Scientist: The target is a Sel1 repeat protein from Gammaproteobacteria: MKSWSLAERERLAQAHFVQASRDAKQNKMLSAARHFRRAALLGHKRAMYYLGMQFLQGKGVPKSAYHAFCWLTLADVFDDSSAASALKKASAQLTAREEILASRLAADRFEQICDIELGAGFQDQAFTR

The starting nanobody, numbered sequentially, is: QVQLQESGGGLVEAGGSLRLSCLGSGLVEFFRGMGWFRQAPGKEREFVASIRSRDGSTNYADSVKGRFTISRDNAKNTVYLQMSSLKPEDTAVYYCAGRLTRRRIVWGQGTQVTVSS

Predicted starting complex, target first:
């Protein structure tokens, strides 16, 4: 596993987010989704939200409330302020079984994001405050 | 939305025992770790104990080692703090905490523990 400092991961995530935003403004929606995904896997909560919305709307990717639910759940976990309302919209388009599977996918993605953080020297969490 | 609710606090005589419970709801499957903190009057909040979700490993403040035990029941989404050999200096408000992400810690409202001499 590549060892990244927290600051390096945040800078890379932000760079992908900026590129995705530029691509979206130019209607390059598939490229936008790819860059949002890279930023999201680096922990960028706004990217999780926008990628989820692209799946919910079918912009540049096939419409999928299932994948939308996955990414919007992660946005909610990372405290994105827009995630909760969007998640309700995705949930309304899913069966109970599909929600369970999408939640499991979200948990798998979350472990991937957590592993990157742990690999960057994140250790036994100091619950300081 | 995610919430933590403590219970089990109260008044206990020195040398006694008490078990605190912390019930989680909402995004509980995404907690990376849970723990207990306490704050005595006029003091800063201090770490008491933690348990990691990944491997169940525990950590304790030196002041409570050997007297307190943290444990987790995943089926009930509940973390416990078993407190034994209580001392008046353990008197504090005890807070449950759960770490969701590097930047996000969820706190409970606190439960009062008072140890009388």
């Amino acid at each position: 596993m590549k060892s990244w400092s927290l600051a390096e991961r945040e800078r890379l995530a932000q760079a992908h987010f900026v590129q995705a935003s530029r691509d979206a403004k130019q209607n390059k929606m598939l490229s936008a989704a790819r860059h949002f995904r890279r930023a999201a896997l680096l922990g960028h909560k706004r990217a999780m939200y926008y990628l989820g919305m692209q799946f919910l709307q079918g912009k540049g990717v096939p419409k999928s409330a299932y994948h939308a639910f996955c990414w919007l759940t992660l946005a909610d976990v990372f405290d994105d302020s827009s995630a909760a309302s969007a998640l309700k919209k995705a949930s309304a388009q899913l069966t109970a079984r599909e929600e369970i599977l999408a939640s499991r996918l979200a948990a798998d993605r979350f472990e991937q994001i957590c592993d990157i953080e742990l690999g960057a020297g994140f250790q036994d969490q100091a619950f300081t405050r | 939305q995610v919430q933590l609710q403590e219970s089990g606090g109260g008044l206990v005589e020195a040398g006694g025992s008490l078990r605190l419970s912390c019930l989680g709801s909402g995004l509980v499957e995404f907690f990376r770790g849970m723990g207990w903190f306490r704050q005595a009057p006029g003091k800063e909040r201090e770490f008491v104990a933690s348990i990691r979700s990944r491997d169940g490993s525990t950590n304790y403040a030196d002041s409570v080692k050997g007297r307190f035990t943290i444990s987790r029941d995943n089926a009930k989404n509940t973390v416990y703090l078993q407190m034994s050999s209580l001392k008046p200096e353990d008197t504090a408000v005890y807070y449950c905490a759960g770490r969701l992400t590097r930047r996000r810690i969820v706190w409970g409202q606190g439960t009062q523990v008072t140890v009388s001499s």

Colleague: Every structure and binding change here is computed, and none is confirmed by measurement.

Scientist: Does R99W make the binder stickier?

Colleague: No, it's predicted to be far less sticky. Arg99, in the binder's CDR3 loop, rests against the target's Phe122 and Gln125. With tryptophan, no reliable complex emerges, perhaps because rigid rings can't follow arginine's flexible path.

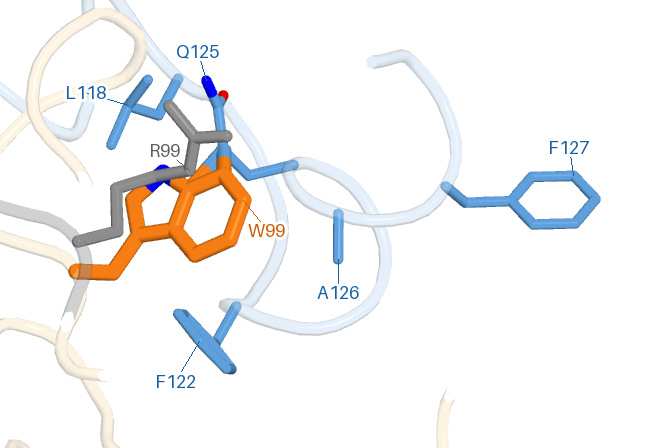
R99W near target Phe122 and Gln125, with the old side chain gray, the new one orange and target residues blue. These views use one predicted model apiece and draw its polar contacts as dashes; the text follows the consensus of the predictions, so the two can differ.

Scientist: Is binding gained or reduced with R32Q, R99G and R102Y together?

Colleague: Sharply reduced, in the prediction, with no convincing pose. Besides Arg99, this removes CDR1's Arg32, which lies against target Phe110 and Cys114, and CDR3's Arg102, which touches target Leu6 and pairs with Glu10. Losing three positive charges may hurt on an acidic surface, but their effects can't be separated.

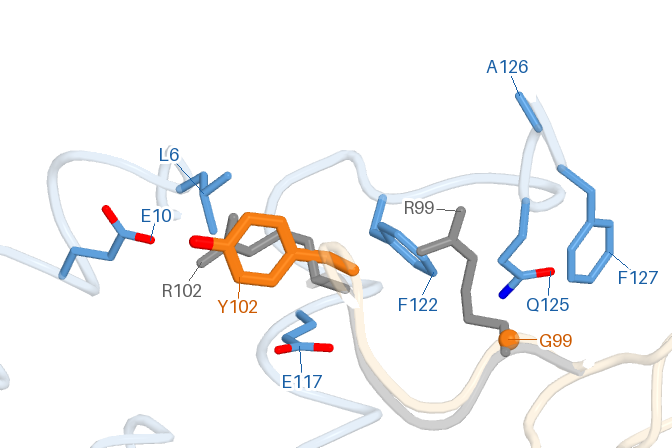
R102Y and R99G, laid onto the earlier pose, near target Leu6, Glu10 and Phe122.

Scientist: Could T101W give a tighter hold?

Colleague: No, a much looser one is expected. The binder's Thr101, in CDR3, sits against target Phe78. Tryptophan leaves the placement uncertain, which suggests there's too little room for it.

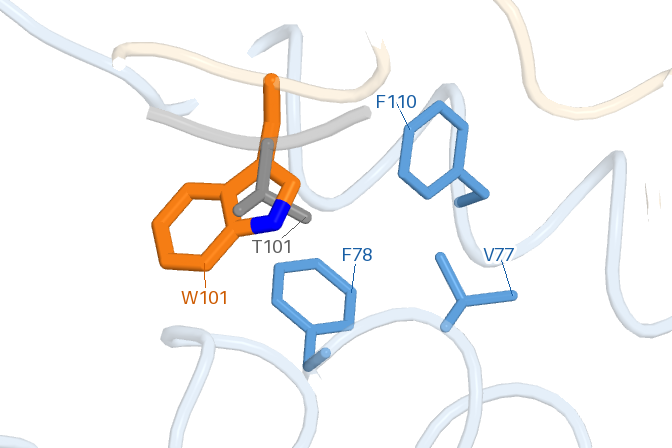
T101W beside target Val77, Phe78 and Phe110.

Scientist: Should I worry about F30M?

Colleague: Yes, binding is predicted to worsen greatly. CDR1's Phe30 nestles among target Thr73, Val77, Ala106, Ala107 and Phe110. Methionine is also hydrophobic, yet gives no dependable pose. This largely nonpolar patch probably favors a flat, rigid ring.

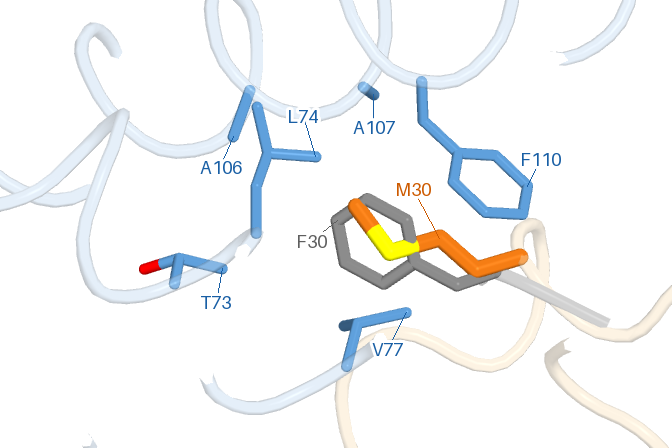
F30M among target Thr73, Val77, Ala106, Ala107 and Phe110.

Scientist: Would V28T, G33A and R102A make binding worse or better?

Colleague: Better, the prediction says, so this variant becomes the current lead. In CDR1, position 28 makes no lasting contact either way, while the new Ala33 meets target Phe127. Ala102 gives up the Glu10 salt bridge but keeps Leu6, and adds packing and a backbone hydrogen bond with target Glu117.

The pose also shifts, bringing the binder's Phe47 against Phe127 and its Arg99 against Ala126. A snugger fit around that target loop may help, though no single mutation can take the credit.

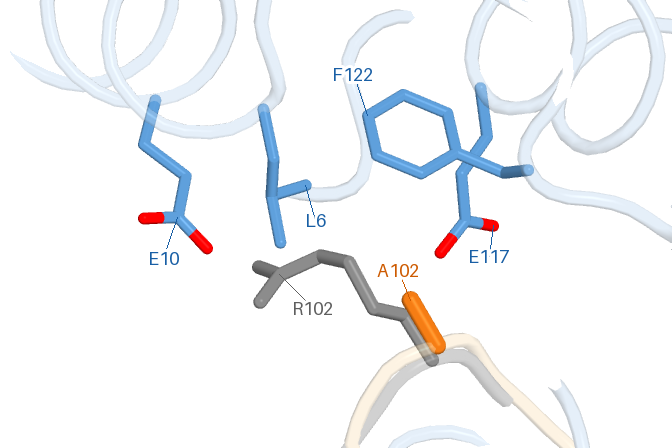
R102A near target Leu6, Glu10 and Glu117.

Scientist: Does R99A make the current lead stickier?

Colleague: No, far less sticky by prediction. The binder's Arg99 now lies along target Ala126 and Phe127, and with alanine the complex is poorly defined. Since both tryptophan and alanine fail, arginine's combination of reach, flexibility and charge seems to matter.

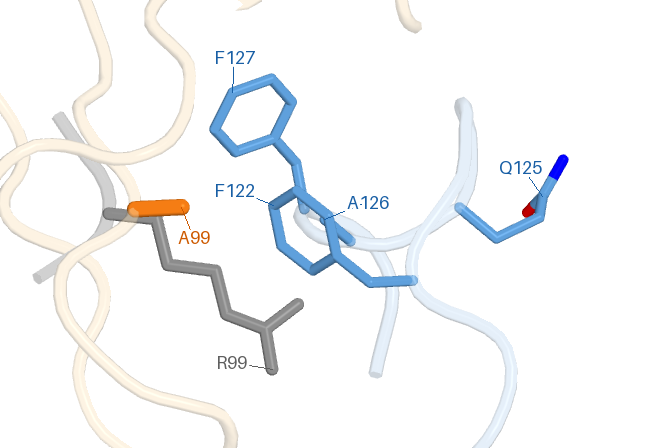
R99A beside target Ala126 and Phe127.

Scientist: Is binding gained or reduced with L27T, R54S and G98L?

Colleague: Predicted binding is greatly reduced, with no trustworthy pose. CDR1's Leu27 rests on target Asp76 and Val77, CDR2's Arg54 forms salt bridges with target Glu111 and Asp115, and CDR3's Gly98 grazes target Phe127. Lost packing, lost charge or added bulk could each be responsible.

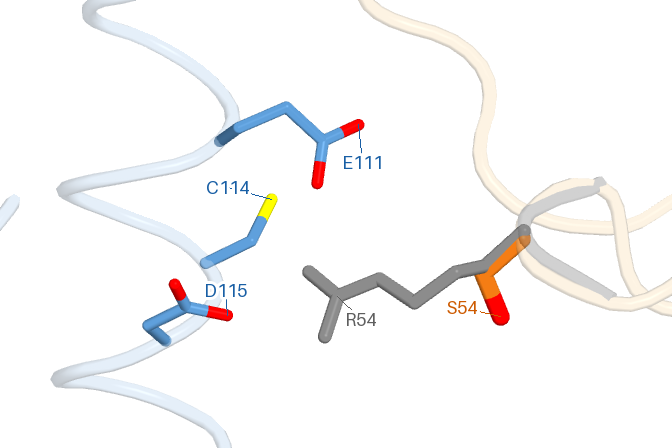
R54S, laid onto the earlier pose, near target Glu111 and Asp115.

Scientist: Could R32E, R52K and R54K tighten the hold?

Colleague: No, the modelled hold is far looser, and the binder finds no clear placement. In the current lead, Arg32 touches target Phe110, Cys114 and Leu118 and pairs with Glu117, so glutamate could be repelled. CDR2's Arg52 pairs with target Asp124, and Arg54 with Glu111 and Asp115. Lysines keep the charge but offer fewer hydrogen bonds, so they may contribute too.

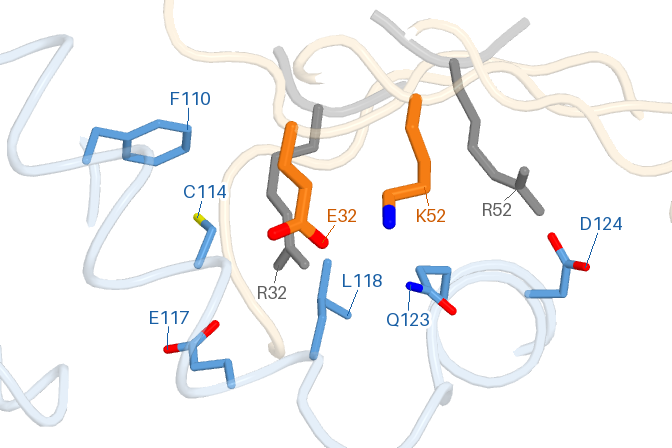
R32E and R52K near target Phe110, Glu117 and Asp124.

Scientist: Is R32K on its own a cause for concern?

Colleague: Yes, binding is expected to suffer badly. The binder's Lys32 still touches target Phe110 and Cys114, but loses Leu118 and switches its salt bridge from Glu117 to Glu111. The binder's Arg103 also picks up target Leu6. Those changes don't fully explain so large a drop, but charge alone seems insufficient. Arginine's longer reach and flat tip may fit better.

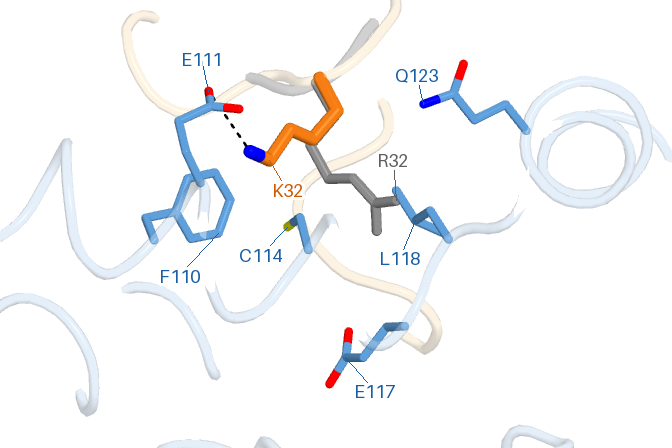
R32K near target Phe110, Glu111, Cys114 and Glu117.

Scientist: Would F30M, S50V and R99W be worse or better?

Colleague: Much worse in the model, with no credible complex. The binder loses Phe30's ring from the helical patch and Arg99 from beside target Ala126 and Phe127. Both mutations already fare badly alone, so we learn little about valine replacing CDR2's Ser50, which also touches Phe127.

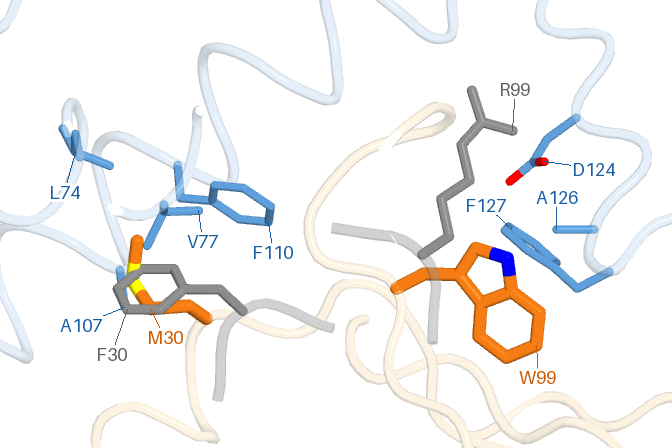
F30M and R99W near target Val77, Phe110, Ala126 and Phe127.

Scientist: Do L27P, R32Y and R52K make it stickier?

Colleague: No, predicted stickiness falls steeply and the pose is unresolved. Proline replaces the leucine on target Asp76 and Val77 and could distort CDR1. Tyrosine can't keep Arg32's salt bridge to target Glu117, and lysine may alter Arg52's pairing with target Asp124. Which matters most is unclear.

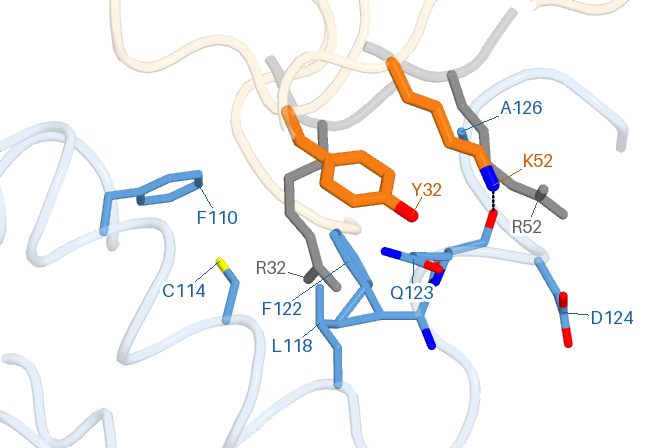
R32Y and R52K near target Phe110, Cys114 and Asp124.

Scientist: Is binding gained or reduced with G35N?

Colleague: Heavily reduced, as computed. The binder's Gly35, at the end of CDR1, only brushes target Phe127, yet asparagine yields no reliable pose. Glycine may be leaving space for that ring, which a polar side chain would crowd.

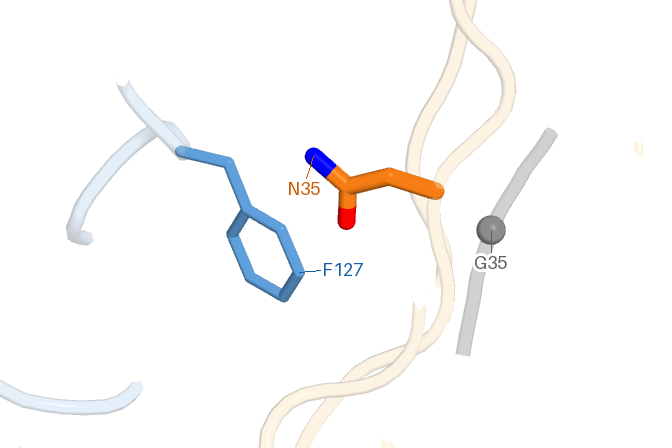
G35N beside target Phe127.

Scientist: Could G98A give a tighter hold?

Colleague: Yes, a tighter hold is predicted, and this becomes the current lead. The binder's Gly98 skims target Phe127, while Ala98 has no persistent target contact, so contacts don't explain the gain. Alanine may steady the base of CDR3 by limiting backbone freedom.

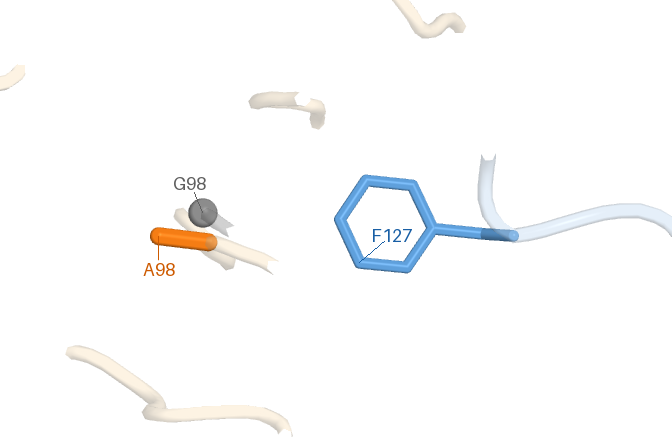
G98A near target Phe127.

Scientist: Should I worry about L27A, F30Y and A98L?

Colleague: Yes, they're predicted to weaken binding severely, leaving no well-defined complex. Alanine shortens the binder's reach toward target Asp76 and Val77. Tyrosine brings a hydroxyl into Phe30's mostly nonpolar site, and leucine adds bulk where Ala98 doesn't engage the target. Both variants with Leu98 do poorly, but neither isolates it.

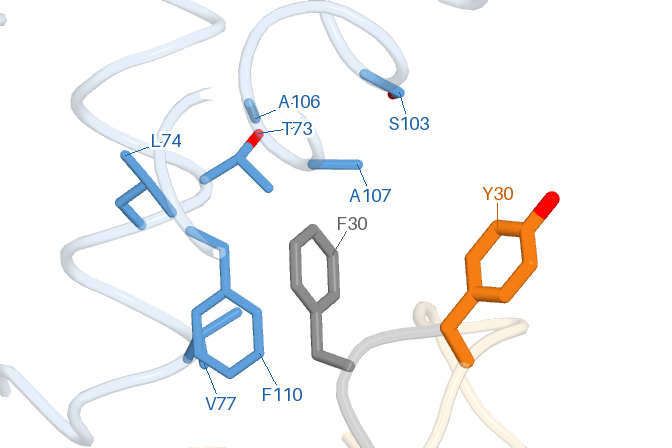
F30Y, laid onto the earlier pose, among target Thr73, Val77, Ala107 and Phe110.

Scientist: Would R52K, N59S and R104K make it worse or better?

Colleague: Far worse, by prediction, and the placement is unreliable. CDR2's Arg52 and Asn59 have no stable target contacts in the current lead. CDR3's Arg104, however, hydrogen-bonds to the backbone of target Asp76 and Val77, and both packs and forms a salt bridge with Asp79. Lysine would struggle to do all that, making it the likeliest cause, though an unproven one.

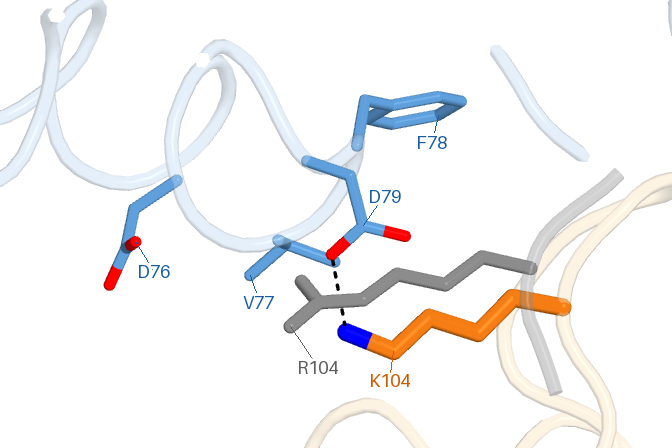
R104K near target Asp76, Val77 and Asp79.

Scientist: Does R104Y make it stickier?

Colleague: No, it's expected to be much less sticky, with no convincing pose. Tyrosine lacks the charge to pair with target Asp79, and its lone hydroxyl probably can't replace arginine's hydrogen bonds to the Asp76 and Val77 backbone.

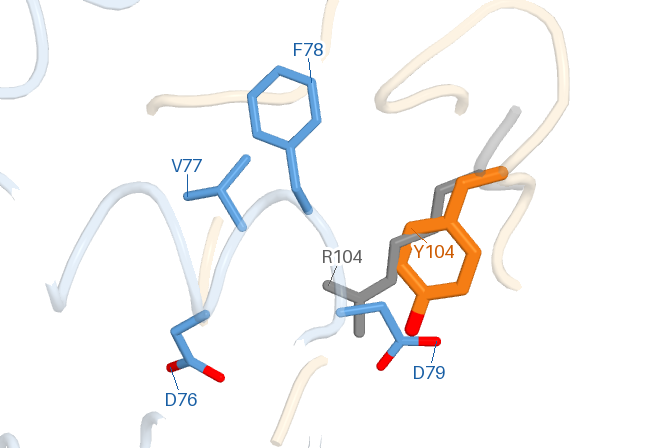
R104Y, laid onto the earlier pose, near target Asp76, Val77 and Asp79.

Scientist: Which design comes out best overall?

Colleague: The one carrying V28T, G33A, G98A and R102A. Its predicted binding is far better than the starting design's, though the modelled interface is only moderately certain.

Its sequence is: QVQLQESGGGLVEAGGSLRLSCLGSGLTEFFRAMGWFRQAPGKEREFVASIRSRDGSTNYADSVKGRFTISRDNAKNTVYLQMSSLKPEDTAVYYCAARLTARRIVWGQGTQVTVSS

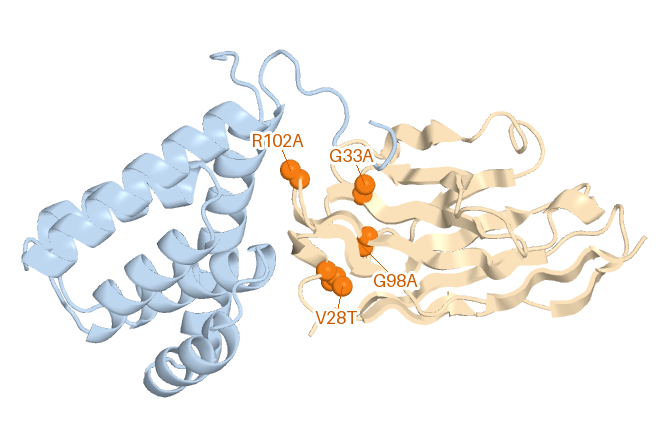
The final complex, with the target pale blue, the binder pale orange and side chains that differ from the start as orange spheres.

Scientist: So what does this target want from a binder?

Colleague: The predictions favor close packing on its helices, with the binder's Phe30 in the patch around target Val77 and Phe110, Leu27 alongside, Arg32 on Phe110 and Cys114, and compact Thr101 against Val77 and Phe78.

They favor arginines facing its acidic residues: binder Arg104 at Asp79 and the nearby backbone, Arg54 at Glu111 and Asp115, and Arg103 at Glu10. Not every salt bridge is needed, since position 102 can be alanine.

The target's Phe127 is surrounded by the binder's Phe37, Phe47, Ser50 and Arg99, with Arg99 also hydrogen-bonding to the backbone of target Ala126. Nearby, small residues are favored: Ala33, Gly35 and Ala98.

The predictions argue against adding bulk at binder positions 35 or 101, giving up Phe30's ring, or replacing Arg32, Arg99 or Arg104. Even similar-looking swaps, such as methionine at 30 or lysine at 32, carry a large predicted cost.